Side-chain edits in a minibinder against a PAS domain protein

The target was a PAS domain S-box protein from Pseudomonadota, or possibly one domain of it: MSKIEDNPAEVTSDDILRCMPEALIFADLEGIIRLWNPGAESVFGFTAAESIGQSLDLIIPERLRKAHWEGFQKAINRGGTVPGRGSLVTRSLHKSGEQRYVDMSFAMVKNQTGEIIGSMAVARDATARYLEEKNIRKQLSELTQNSAK

The starting design was an 83-residue minibinder: MTKEELLEILFSAPYTKEEKKAQLKASLELIKKFGSEMSGLELIMVYYAGFIGASDEDDDEEDEETERNWKELEKAFKKIDEQ

Co-folded model of the target and the binder:
Amino acid sequence: MSKIEDNPAEVTSDDILRCMPEALIFADLEGIIRLWNPGAESVFGFTAAESIGQSLDLIIPERLRKAHWEGFQKAINRGGTVPGRGSLVTRSLHKSGEQRYVDMSFAMVKNQTGEIIGSMAVARDATARYLEEKNIRKQLSELTQNSAK
Amino acid sequence: MTKEELLEILFSAPYTKEEKKAQLKASLELIKKFGSEMSGLELIMVYYAGFIGASDEDDDEEDEETERNWKELEKAFKKIDEQ
């Protein structure tokens, strides 16, 4: 915060959140979306107005919802966070109803006294890149099998 | 396999059918062997990683082995803390 304000250019955290290409989502302890930046509008298709005040179910595939909420509750109850291991690619709902692959990382958010106040996710639409990479690997595997000695 | 070795499988995006099967099996083994020791966030990540292998629509038909393993993962996840 103060380091950014000491730069010659005047910039705020809100400017960064607005301009970052990745989705940034915050949900409170009840799993209700309270922050949904323009990146999230781009990745998931829902506007901030459509998303804020809604459950994270908005973007969680049906088959994942029960496990998500059970794990979320366990994360709250234990009072700690799990170290991030980077991101993972998974599936998500998009407003269009189309299938999406997202590259997503999660964290529990703590206030300054160490209390968990909700969760955050950073996400990137990975659909085109995932499918392209999968196709390239499939083609390479077929070429290797066809030229096997 | 150790918990750490299984987790490393999950952090590599699965692209081939074999990689997806391995990832789903790793998720299942993680939940069965280590689920009671995992944090809620680890459990979510493990479950989500297994999901991409079980719900991929790039093949002509769903793999019966994959659907069975997914159902087993759901059961194993549900049993965490039932004892």

The site combined a helical stretch of the target from Arg63 to Arg78, a loop around Val82, strands bearing Leu88, Thr90 and Phe106, and another helix carrying Tyr130 to Arg137. The binder laid its third helix across the middle, with its other helices and loops at the edges. All structures and binding effects here were computed, not measured. Each mutant was compared with the reference, the best design up to that point, and its edits were dropped unless it became the new reference.

Y15P made predicted binding weaker. The binder's Tyr15, in the loop after its first helix, had rested against target Tyr130, Glu133, Lys134 and Arg137. Proline only grazed that patch, and although the binder's Pro14 took over some contacts, it lost its backbone hydrogen bond to target Tyr130. The small, rigid ring probably could not replace a broad aromatic face.

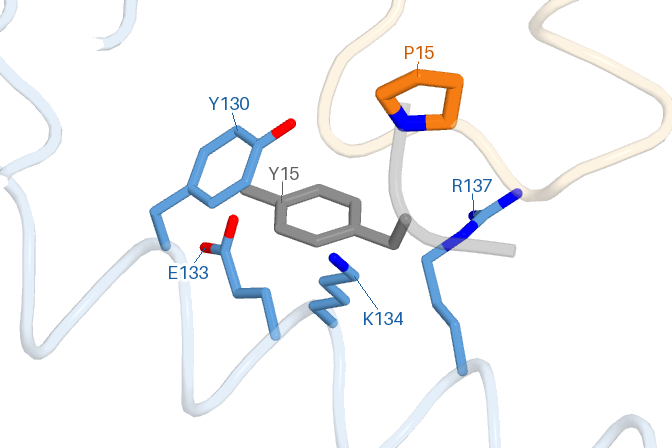
Y15P beside target Tyr130, Glu133, Lys134 and Arg137, with the old side chain gray, the new one orange and target residues blue. Each close-up shows one of several predicted models, with close polar atoms joined by dashes; the text goes by what most predictions agree on, which may be fewer bonds.

As for Y48L, the binder was predicted to bind worse. Tyr48, on its third helix, had touched target Leu64, His68, Thr90 and Phe106, with a hydrogen bond to His68 and a backbone hydrogen bond with Thr90. Leucine reached only target Ala67, which suggested it was too short for this pocket.

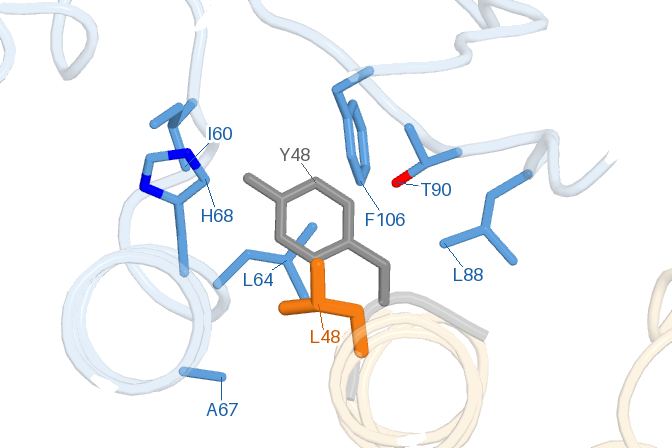
Y48L among target Leu64, Ala67, His68, Thr90 and Phe106.

The Y48F mutant's predicted affinity decreased. Phenylalanine stayed against target Leu64 and His68 but lost both hydrogen bonds and the contacts with Thr90 and Phe106. Only the hydroxyl had been removed, so that group likely helped seat the ring.

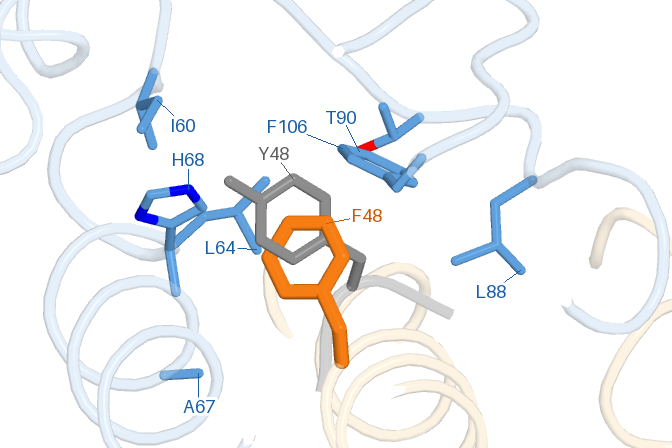
Y48F among target Leu64, His68, Thr90 and Phe106.

F51A was flagged as a possible gain in computed affinity, and it became the reference. Phe51, on the binder's third helix, had lain against target Pro61, Arg63, Leu64 and Arg91, whereas alanine just brushed Leu64 and Ala67. Binder Leu43 now met target Arg78, and binder Tyr47 hydrogen-bonded to target Glu70. Removing the bulky ring may have let the helix settle better. The binder's Tyr48 lost both hydrogen bonds in the process, so they were evidently not essential in every pose.

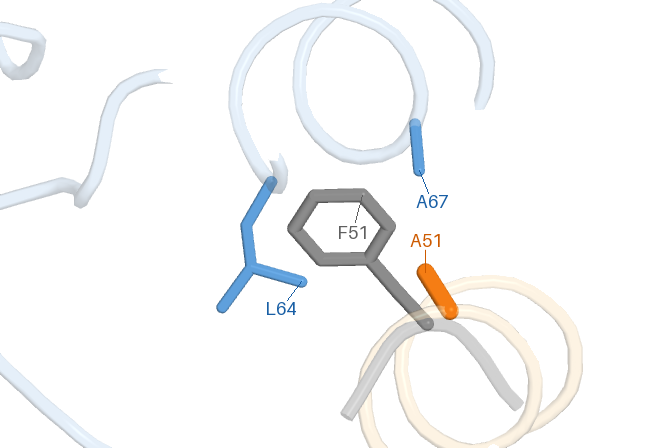
F51A near target Leu64 and Ala67, with the old binder laid onto the new pose.

Carrying A13T/Y15R, the modelled complex appeared less stable than the reference. In the binder's loop, Thr13 kept its contact with target Val89 and added Tyr130. Binder Arg15 covered the same residues as tyrosine and formed a salt bridge with target Glu133, but brought its positive charge close to Arg129 and Arg137. Repulsion may have outweighed the new bridge, though neither edit was tested alone.

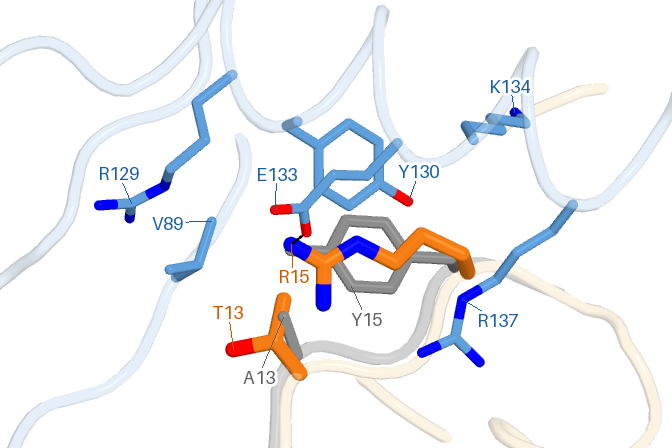
A13T/Y15R with target Val89, Arg129, Tyr130, Glu133 and Arg137.

With L43Y/F77P, the binder was severely impaired in predicted binding. Phe77, on its fourth helix, had covered target Glu70, Gly71 and Lys74, and proline made no lasting contact. Binder position 43 swapped target Arg78 for Ala67 and Gly71, while backbone hydrogen bonds with Arg78 and Gly79 disappeared. Proline tends to disrupt helices, making it a plausible culprit, but the tyrosine may have contributed.

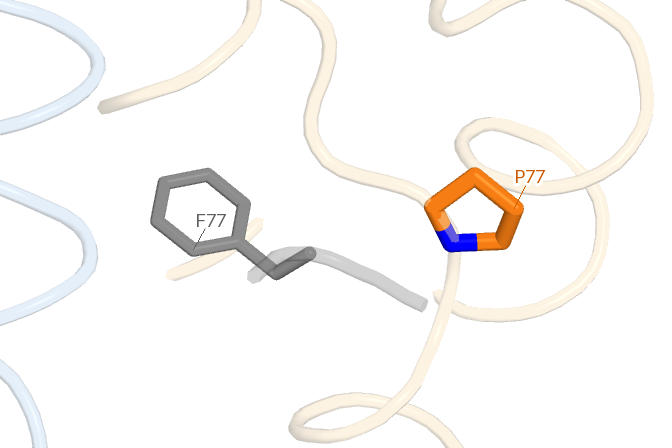
F77P, with the old binder laid onto the new pose and no target residue close enough to draw.

Y47Q/F77H made computed binding much weaker. On the binder's third helix, Gln47 still touched target Ala67 but lacked tyrosine's contact and hydrogen bond with Glu70. Binder His77 only skimmed that glutamate. Both original rings had leaned on the same target helix, and replacing them with smaller polar groups probably removed too much contact there.

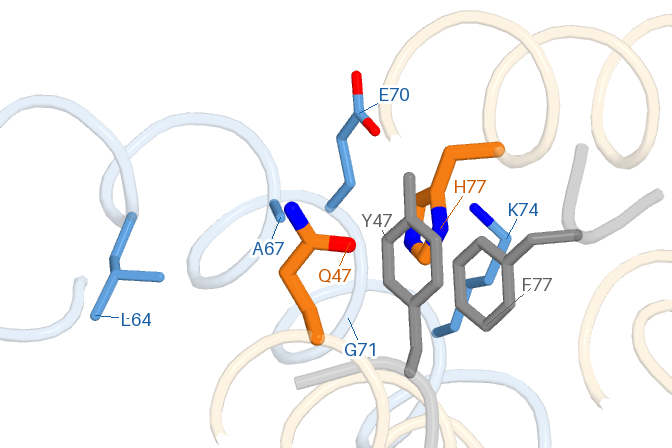
Y47Q/F77H facing target Ala67, Glu70, Gly71 and Lys74.

As for E37N/Y47L, the binder ended up binding worse in the prediction. Position 37, on its second helix, hardly reached target Arg78 either way. Binder Leu47 nestled against target Leu64, Ala67 and His68 but could not hydrogen-bond to Glu70. That loss offered a likely, though unisolated, explanation, and the return of binder Tyr48's hydrogen bonds did not rescue the mutant.

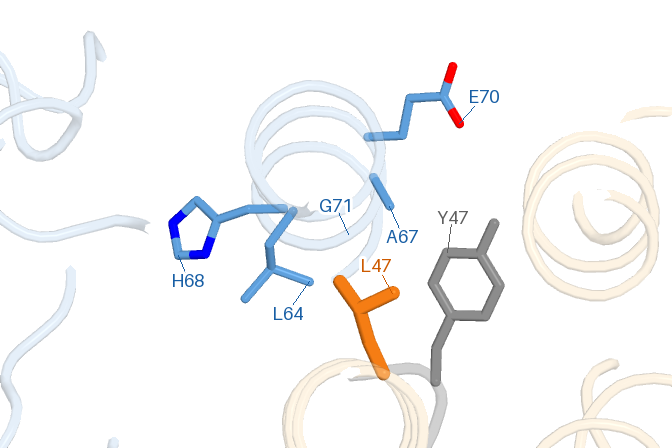
Y47L with target Leu64, Ala67, His68 and Glu70.

The L10Y mutant's computed affinity fell. Leucine and tyrosine alike, on the binder's first helix, made only glancing contact with target Leu88. However, binder Phe11 and Ala49 both lost their hold on that residue, so the larger ring may have disturbed the surrounding fit.

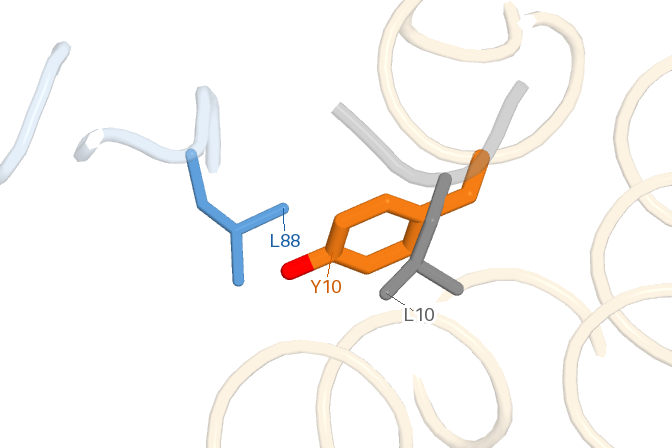
L10Y near target Leu88.

P14I was flagged as a possible loss of predicted affinity. The binder's loop gave up its backbone hydrogen bond to target Tyr130, and binder Ala13 came away from target Val89. Proline's restricted backbone had presumably held the loop in a shape that suited both contacts.

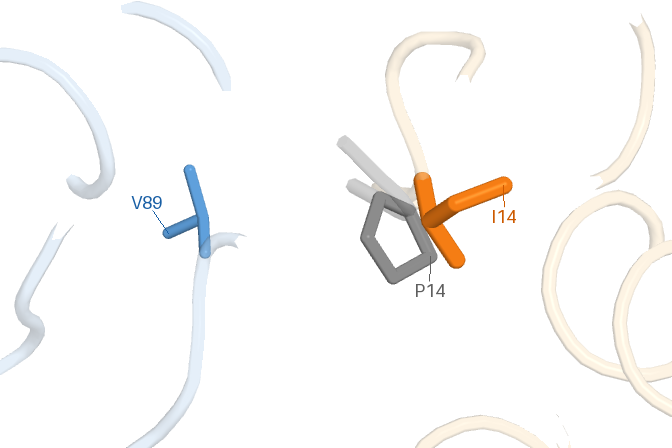
P14I near target Val89.

Carrying L10A/E57D, the modelled complex appeared more stable, and both edits joined F51A in the reference. Binder Ala10 remained at the fringe of target Leu88. In the loop after the binder's third helix, Glu57 had touched target Arg91 and hydrogen-bonded to Tyr101, while the shorter aspartate formed salt bridges with target Arg63 and Arg91. These may have outweighed a lost bridge between binder Asp58 and target Lys134, but the gain belonged to the pair of edits.

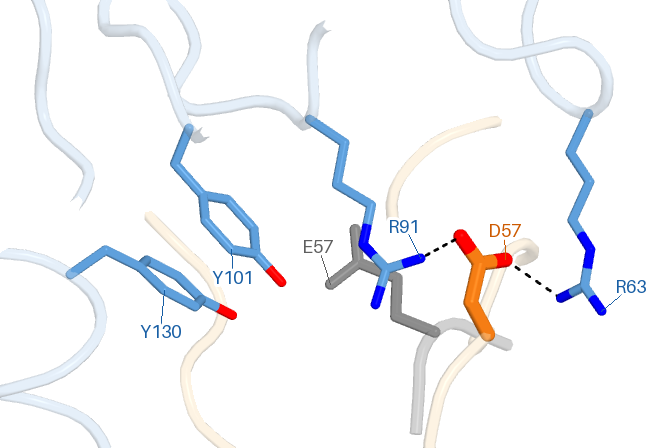
E57D with target Arg63, Arg91, Tyr101 and Tyr130.

With Y47D, the binder's predicted binding was impaired relative to the reference. Aspartate kept contact with target Ala67, but placed a negative charge beside target Glu70, where tyrosine had made a hydrogen bond. Taken with the glutamine and leucine mutants, this suggested that the position favored a long side chain able to donate a hydrogen bond to that glutamate.

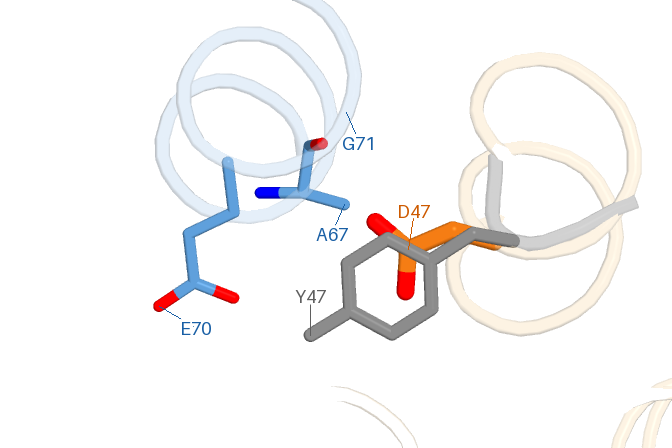
Y47D facing target Ala67, Glu70 and Gly71.

Y15W/D56E weakened predicted binding. Binder Trp15 retained target Tyr130, Glu133 and Arg137 but lost Lys134. In the binder's acidic loop, Glu56 gained a backbone hydrogen bond with target Arg63, and binder Asp59 paired with target Lys134. Tryptophan may have fitted less well than tyrosine, but these mixed changes did not clearly explain the result.

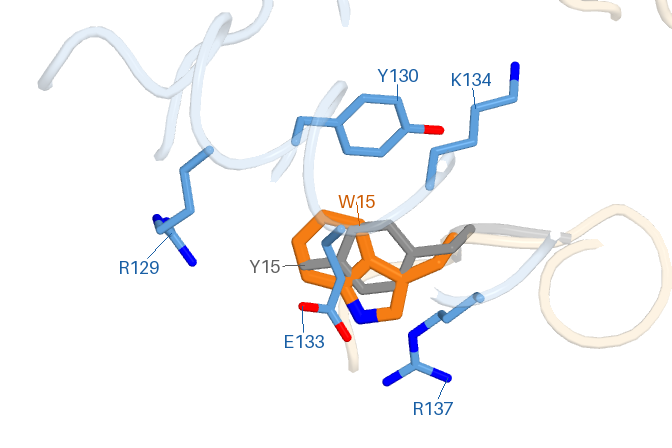
Y15W beside target Tyr130, Glu133, Lys134 and Arg137.

As for S36Q/F77Y, the binder was expected to bind worse. Gln36, on its second helix, preserved a backbone hydrogen bond with target Arg78. Binder Tyr77 covered the same target residues as phenylalanine but lost the backbone hydrogen bond with Lys74. The added hydroxyl may have nudged the helix, although the two edits could not be separated.

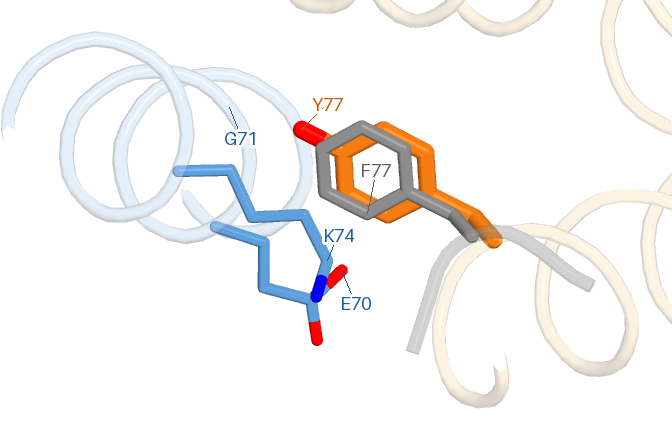
F77Y facing target Glu70, Gly71 and Lys74.

The A49F mutant's predicted affinity dropped sharply. Ala49, on the binder's third helix, had sat against target Leu88. Phenylalanine reached target Val89 as well, but binder Met45 lost target Ser87, and binder Tyr48 lost target Leu88 and Thr90. The ring probably acted as a wedge, lifting its neighbors off the strand.

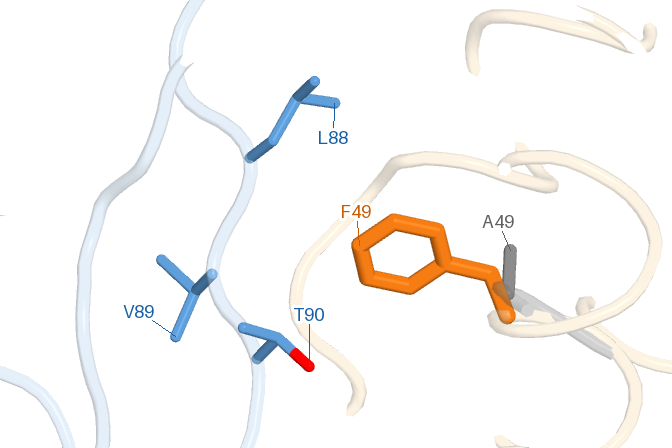
A49F against target Leu88, Val89 and Thr90.

L41N was flagged as a possible gain in predicted affinity, and it was kept. Leu41, near the start of the binder's third helix, had made nonpolar contacts with target Pro83, Phe106 and Ala107. Asparagine stayed against Ala107 and hydrogen-bonded to the backbone of target Val82 and Met108, while binder Ile44 picked up target Phe106. An amide can both donate and accept hydrogen bonds, which likely suited the backbone groups available here.

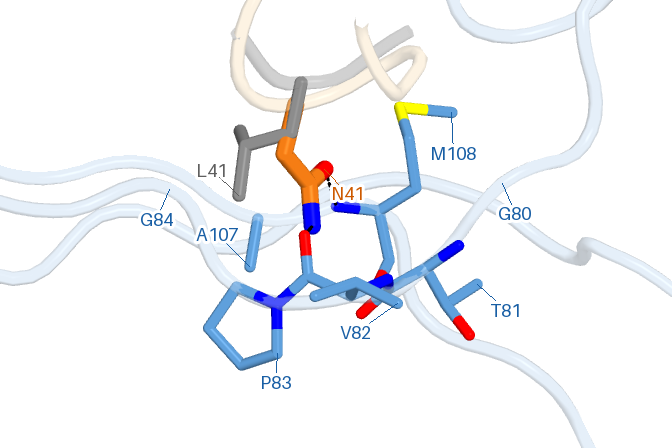
L41N among target Val82, Pro83, Ala107 and Met108.

The best design overall carried L10A/L41N/F51A/E57D and was predicted to bind far better than the start, with a confidently modelled interface: MTKEELLEIAFSAPYTKEEKKAQLKASLELIKKFGSEMSGNELIMVYYAGAIGASDDDDDEEDEETERNWKELEKAFKKIDEQ

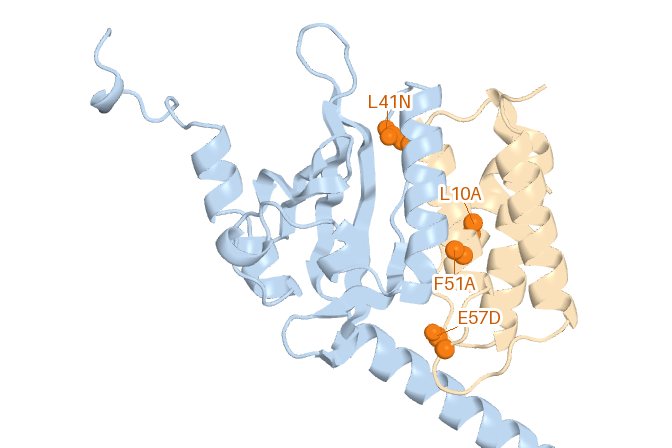
The whole final complex, with the target pale blue, the binder pale orange and side chains that differ from the start as orange spheres.

Against this target, the predictions favored a third helix that lay close to the surface. Binder Ile44, Met45, Tyr48 and Ile52 covered the patch around target Leu88, Thr90 and Phe106, with tyrosine preferred over leucine or phenylalanine at 48. Alanine was preferred over phenylalanine at binder positions 49 and 51. Polar groups suited places where they had partners, as with binder Asn41 against the target backbone and binder Tyr47 against target Glu70.

Around that core, the predictions favored keeping the binder's Pro14 and Tyr15 against the target's Tyr130 helix. Paired edits gave less direct support for binder Phe77 over target Gly71 and binder Asp57 near target Arg91. The changes to avoid were bulky rings at binder positions 10, 49 and 51, proline in place of an interface aromatic, and charges that faced their own kind, whether negative beside target Glu70 or positive beside target Arg129 and Arg137.